# Mutations at the interface of a nanobody with a bacterial thioredoxin domain-containing protein

The target was a bacterial thioredoxin domain-containing protein.

Target sequence: MKVIKINSLWCPACLIMNNLLDKVKDKYALDIIDYDYDEDHEKIKIYNIGKILPVIIFLDNNNKEIKRIIGELKIKELTKILDNLERGF

Starting nanobody (VHH), numbered sequentially along the chain: QVKLQESGGGLVQPGESLTLSCAVSVRDSIPAIMGWYRQAPGKQREMVASILVGGSTAYLDSVKGRFTVSRDNTKNTVKLQMNSLKPEDTAIYYCNAEIIEGSKLYDYWGQGTQVTVSS

Structure prediction before any mutation:
Amino acid sequence: MKVIKINSLWCPACLIMNNLLDKVKDKYALDIIDYDYDEDHEKIKIYNIGKILPVIIFLDNNNKEIKRIIGELKIKELTKILDNLERGF
Amino acid sequence: QVKLQESGGGLVQPGESLTLSCAVSVRDSIPAIMGWYRQAPGKQREMVASILVGGSTAYLDSVKGRFTVSRDNTKNTVKLQMNSLKPEDTAIYYCNAEIIEGSKLYDYWGQGTQVTVSS
């Protein structure tokens, strides 16, 4: 499953979500593409990112957005979302 | 091999319109992002317009309302309709496609097409 992750070095919630995604990425076969909110500003304009980070965007096999998470979650909330997305695949 | 072929550039008068087109040759993939960048002499390349598979768009502020980007995901083509052209729009326009393979994003670029708006 392809995942776009928009985060920043100055973002504590981004560190938390990075750690959670690293723990589950192999189980759910996540292919994570990282953008930096500040360095990649022009490229990420297309995703209409607000001021709350991280933003985690799940794509289908045709690269269409199917789910977006804004901010940090607990592991249980994240795995519930991932289980639901896996059933659509 | 990924190949991008641009067309539609030229010389126009202020207030006139042009349509740029780009065909993206890619095997078994739909580019995640397609779009247009431009570079004027002595300036850095800047994003003009981009479009997602789902149809969401972004524009450079100075072209918003005048330019419209669209894509055909069946043919992997992207078009830029440029209306109300100004001398400030004079630049080489580059087609761009961003293709995701695994955990990597690959940027591909066309050779560029000249757009000149007479002053």

All structures and effects on binding described here are computed predictions, plausible estimates that were not measured.

## Contacts across the three CDRs

Round 1 changed the binder's Asp107 to Leu in CDR3, and computed binding went down. Asp107 had formed a salt bridge with Lys43 on a target helix, whereas the leucine made no lasting contact with the target. Leucine is similar in size but uncharged, so the lost charge pair was the likely cause. The starting design remained the running best.

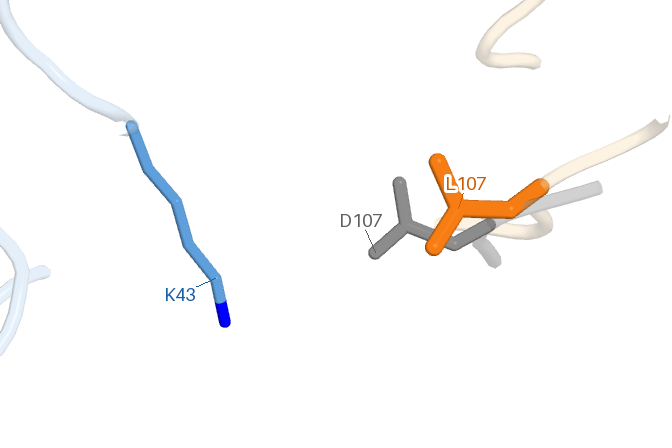
Asp107 to Leu beside target Lys43, with the old side chain in gray, the new one in orange and the target in blue. Here and below, any dashes link polar atoms that lie close in one sampled model; only those that persist from model to model count as bonds in the text.

In round 2, the CDR1 mutation Pro31 to Asn made the modelled interface deteriorate sharply. Pro31 had only grazed target Asn63, yet the variant could not be placed on the target with confidence. So light a contact does not explain the loss. Proline restricts the backbone, and it may have held CDR1 in a shape that suited the target loop around Asn63.

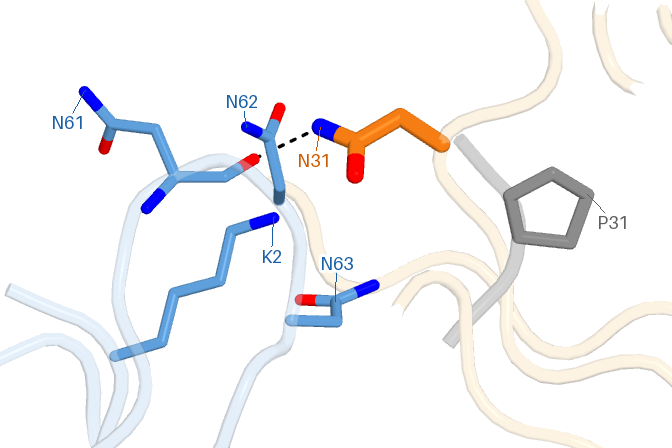
Pro31 to Asn, with target Lys2, Asn61, Asn62 and Asn63.

Round 3 tested Leu52 to Trp in CDR2, and computed binding went down steeply. Leu52 had rested against Ile46 and Tyr47 of the target helix, a good hydrophobic match for an aliphatic side chain. With tryptophan, no reliable binding arrangement emerged. The indole ring is also hydrophobic, but it was probably too large for the space available.

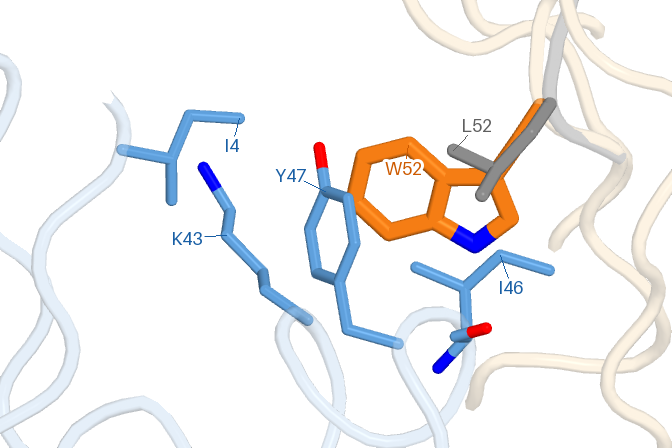
Leu52 to Trp, with the variant laid onto the earlier design's pose, near target Ile4, Lys43, Ile46 and Tyr47.

With Ser56 to Leu, also in CDR2, the modelled interface deteriorated severely in round 4. The serine had made only marginal contact with target Ile46, and the position of the leucine variant on the target was uncertain. A nearby hydrophobic target residue was thus no guarantee that leucine would fit. The loop may have needed a small or polar residue here.

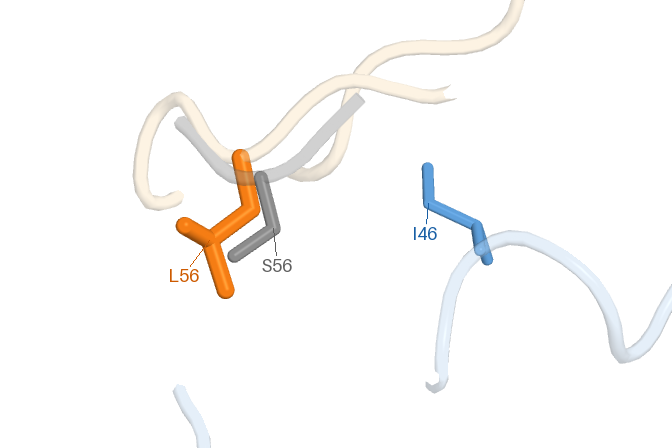
Ser56 to Leu, next to target Ile46.

Round 5 changed Ile100 to Leu in CDR3, and computed binding went down by a wide margin. Ile100 had lain against the target's strand residues Lys2 and Ile33, but the variant gave no dependable model of the complex. Because the two side chains are isomers, the result suggested a sensitivity to shape or backbone preference in this design. The starting sequence was still the running best.

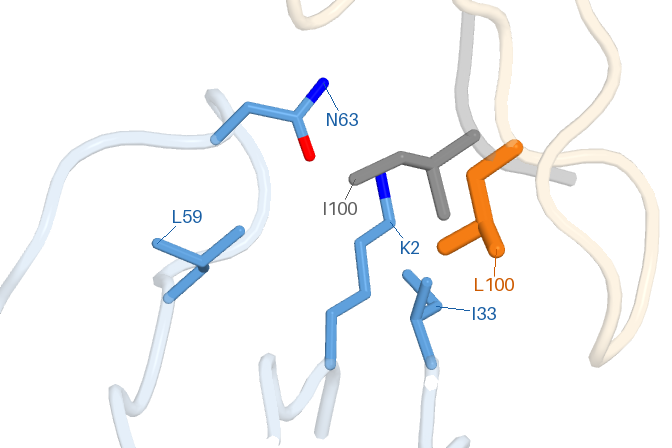
Ile100 to Leu, with target Lys2, Ile33, Leu59 and Asn63.

Round 6 introduced Gly54 to Gln in CDR2, and the modelled interface improved. The glycine, lacking a side chain, had made no consistent contact, while the glutamine lay against Lys64 in the target loop. Glutamine is long enough to reach a lysine's aliphatic stem and polar enough to sit near its charged tip, which plausibly accounted for the gain. This variant became the running best.

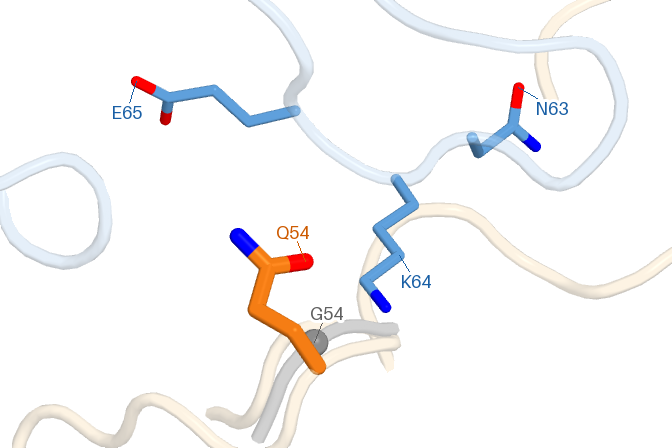
Gly54 to Gln, with target Asn63, Lys64 and Glu65.

When round 7 changed Gly102 to Tyr in CDR3, computed binding went down. Both residues merely brushed target Asp31, so the aromatic ring added no useful packing. The contacts did not explain the decline, although the loop may have relied on the flexibility of glycine. The mutation was dropped.

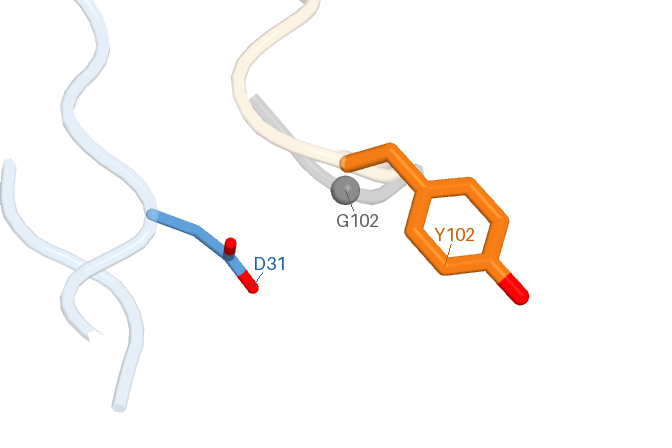
Gly102 to Tyr, beside target Asp31.

Ile51 to Ala in CDR2, the mutation of round 8, left the modelled interface about the same. Isoleucine and alanine alike had only a glancing contact with target Ile46. The bulk of this side chain apparently contributed little to recognition of the target. The running best kept Ile51.

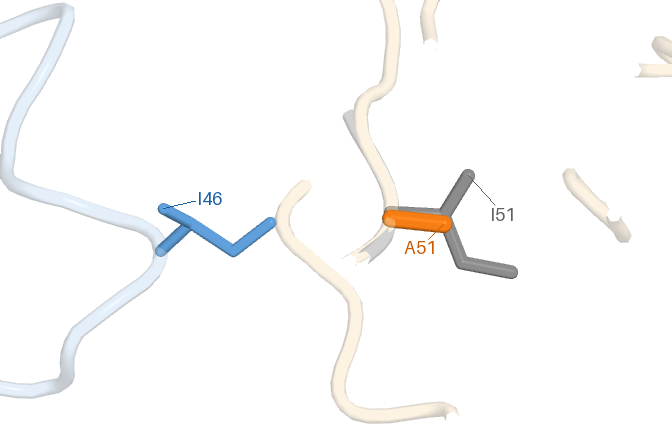
Ile51 to Ala, beside target Ile46.

## Positions around the target's Asn63 loop

Round 9 changed Val53 to Leu in CDR2, and the modelled interface deteriorated greatly. Val53 had sat against target Asn63 in the running best, and the leucine variant had no well-defined placement. Leucine is longer than valine and branches farther from the backbone, so it may have crowded a closely fitting site.

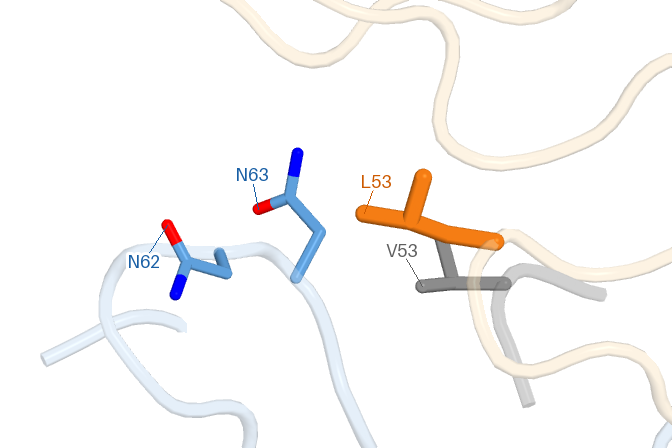
Val53 to Leu, with target Asn62 and Asn63.

In round 10, Ile100 to Val in CDR3 sent computed binding sharply down. Where isoleucine had packed against target Lys2 and Ile33, valine yielded no trustworthy complex. Valine keeps the branching of isoleucine but is a carbon shorter, whereas leucine had kept the size and moved the branch. Neither feature alone seemed sufficient in these designs, and Ile100 stayed.

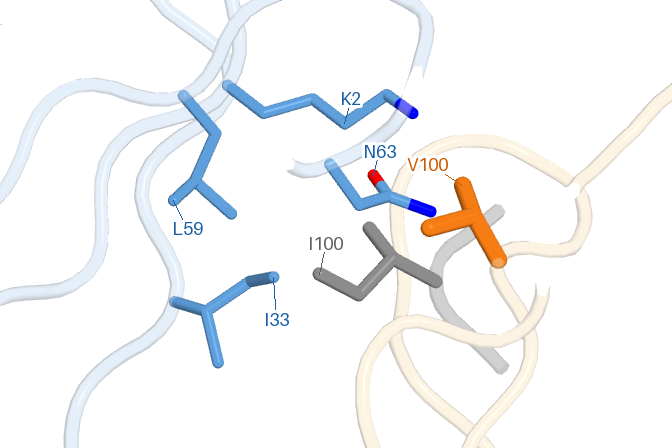
Ile100 to Val, with target Lys2, Ile33, Leu59 and Asn63.

Round 11 tested Ala32 to Arg in CDR1, and the modelled interface deteriorated severely. The alanine had been in contact with target Asn63, but the arginine variant could not be positioned reliably. The target surface nearby includes Ile4, Tyr47 and Leu59 and is largely hydrophobic, probably a poor setting for a long, charged side chain.

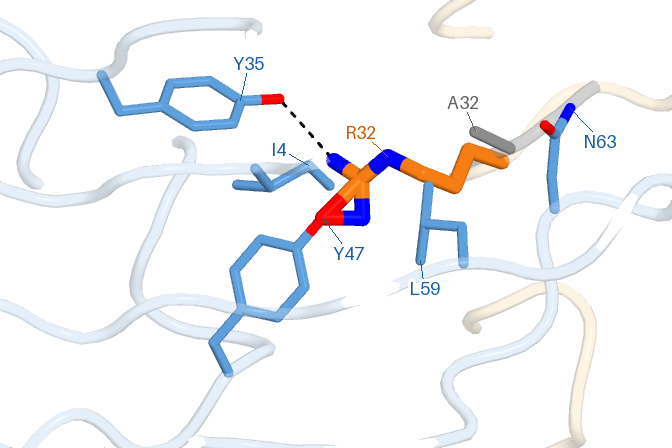
Ala32 to Arg, with target Ile4, Tyr35, Tyr47, Leu59 and Asn63.

Round 12 tested Ala32 to Leu at the same position, and computed binding went up. In place of alanine's packing against target Asn63, the leucine made light contacts with target Ile4, Tyr47, Leu59 and Asn63. Elsewhere, binder Ile33 lost its packing against target Tyr47, and binder Glu98 lost a hydrogen bond to target Tyr35.

The contacts alone therefore did not clearly account for the gain. The contrast with arginine suggested that a moderately sized nonpolar residue suited this hydrophobic patch. Leu32 joined Gln54 in the running best.

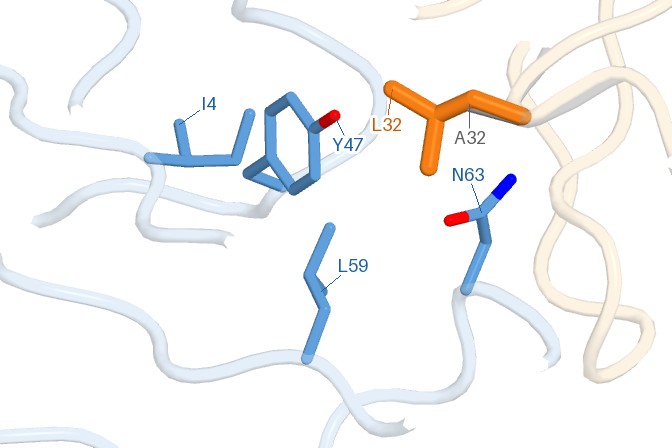
Ala32 to Leu, with target Ile4, Tyr47, Leu59 and Asn63.

After Ile30 to Pro in CDR1, in round 13, computed binding was essentially unchanged. Proline kept the backbone hydrogen bond to target Asn63 but gave up isoleucine's packing against target Asn62. Binder Ser29 gained a hydrogen bond to the backbone of target Asn61. Farther away, binder Tyr59 lost its backbone hydrogen bond to target Lys45, and binder Leu105 no longer lay against target Tyr35. These changes may have offset one another, and the backbone at position 30 appeared to matter more than the side chain. The mutation was not carried forward.

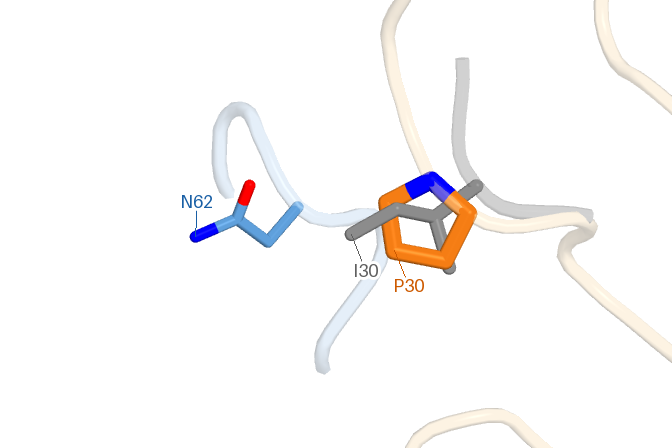
Ile30 to Pro, beside target Asn62.

Round 14 changed Val53 to Ile in CDR2, and computed binding went down steeply. In the running best, Val53 now packed against both Asn63 and Lys64 of the target, and isoleucine retained only the contact with Asn63. The backbone hydrogen bond from binder Ile30 to target Asn63 also disappeared, although binder Glu98 regained its bond to target Tyr35. One extra carbon may have been enough to disturb how the target loop sat against CDR1 and CDR2.

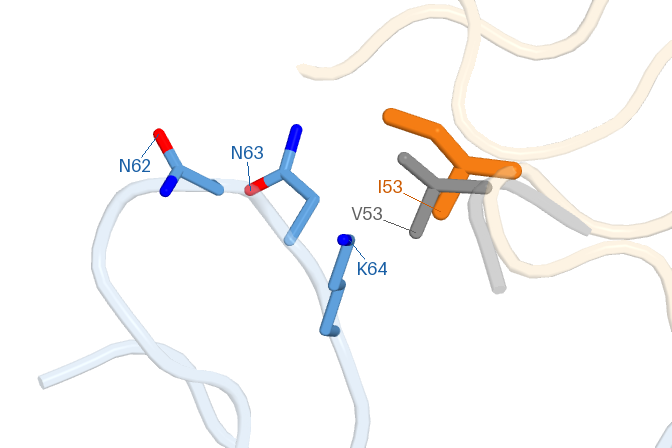
Val53 to Ile, with target Asn62, Asn63 and Lys64.

Round 15 repeated Val53 to Leu, now with Leu32 present, and the modelled interface again deteriorated greatly. Like isoleucine, leucine stayed against target Asn63 but lost Lys64, and binder Ile30 lost its backbone hydrogen bond to Asn63. Renewed packing of binder Ile33 against target Tyr47 did not compensate. The shared pattern supported the inference that position 53 had little room for anything larger than valine, which was retained.

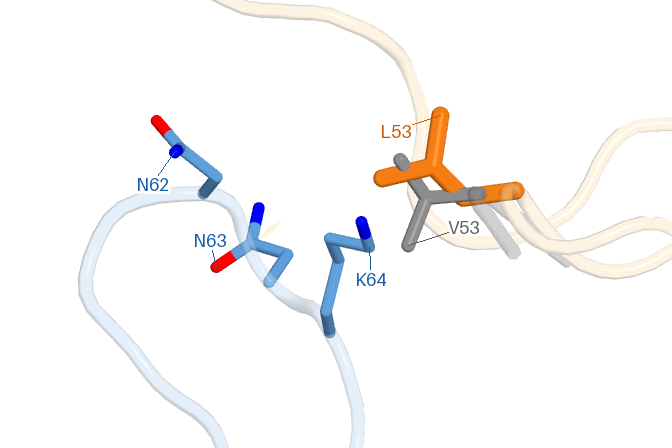
Val53 to Leu, with target Asn62, Asn63 and Lys64.

## CDR3 along the target's strands

In round 16, Leu105 to Arg in CDR3 improved the modelled interface. The leucine had packed only against target Tyr35. Arginine kept that contact, extended along target Ile33, hydrogen-bonded to the backbone of target Asp34 and formed a salt bridge with target Asp40. Packing also appeared between binder Leu32 and target Asn63, binder Ile33 and target Lys43, and the binder's framework Met47 and target Lys45.

Arginine probably suited this site because both of its parts found partners. The aliphatic stem could cover the nonpolar strand residues, while the guanidinium group reached backbone and acidic groups. The variant became the running best.

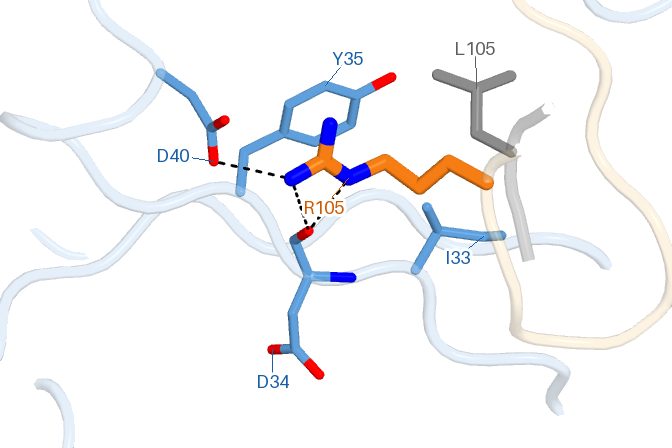
Leu105 to Arg, with target Ile33, Asp34, Tyr35 and Asp40.

Round 17 changed Ile100 to Pro in CDR3, and computed binding stayed about level. Proline remained against target Lys2 but lost target Ile33. Meanwhile, binder Ile30 gained packing against target Asn62, as did binder Ile33 against target Tyr47.

This tolerance contrasted with the large losses for leucine and valine. Proline may have supported a suitable loop shape, or Arg105, which now covered target Ile33, may have made position 100 less critical. The mutations were made in different backgrounds, so these explanations could not be separated. The running best kept Ile100.

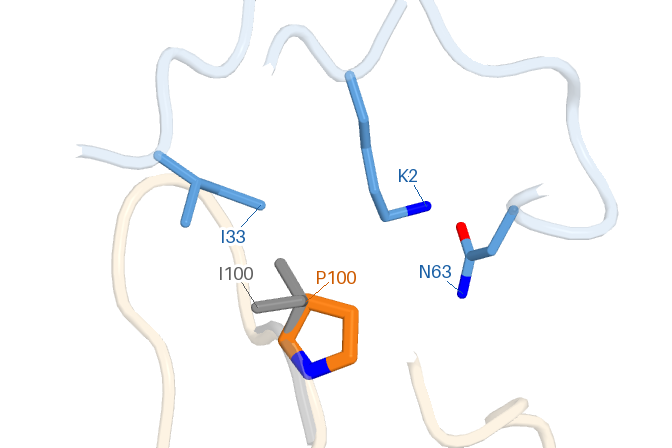
Ile100 to Pro, with target Lys2, Ile33 and Asn63.

## The interface as a whole

The best design overall was that of round 16, which carried Gly54 to Gln, Ala32 to Leu and Leu105 to Arg. Its computed binding was far above that of the starting nanobody, and its interface was predicted with confidence.

Final sequence: QVKLQESGGGLVQPGESLTLSCAVSVRDSIPLIMGWYRQAPGKQREMVASILVQGSTAYLDSVKGRFTVSRDNTKNTVKLQMNSLKPEDTAIYYCNAEIIEGSKRYDYWGQGTQVTVSS

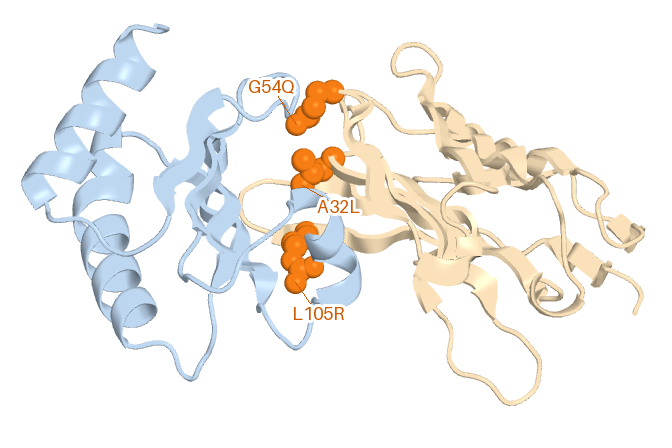
The whole final complex, with the target in pale blue, the binder in pale orange and the side chains that differ from the start as orange spheres.

Along the target helix, the predictions favored hydrophobic packing flanked by acidic residues. Binder Leu52 lay against target Ile46 and Tyr47, and binder Ala58 against target Lys45 and Ile46. The binder's Asp107 and Glu98 formed salt bridges with target Lys43, which also hydrogen-bonded to binder Asn96, while binder Asp61 paired with target Lys45. Binder Met47 and Tyr59 added backbone hydrogen bonds to target Glu42 and Lys45, respectively. Of these binder positions, only 52 and 107 were tested by mutation.

Around the target's Asn63 loop, the predictions favored a binder with a medium-sized nonpolar residue at 32, valine at 53 and a long polar side chain such as glutamine at 54. They also favored keeping Pro31 and the backbone hydrogen bond from position 30. Along the target's strands, they favored arginine at binder position 105, where it combined packing with polar contacts. Isoleucine suited position 100, and proline did about as well in the design containing Arg105.

The predictions argued against leucine in place of the charge at 107, arginine at 32, asparagine at 31, and leucine or valine at 100. They also disfavored the larger side chains tried at 52, 53, 56 and 102. Added bulk raised computed binding only where the new side chain reached additional target residues of compatible chemistry.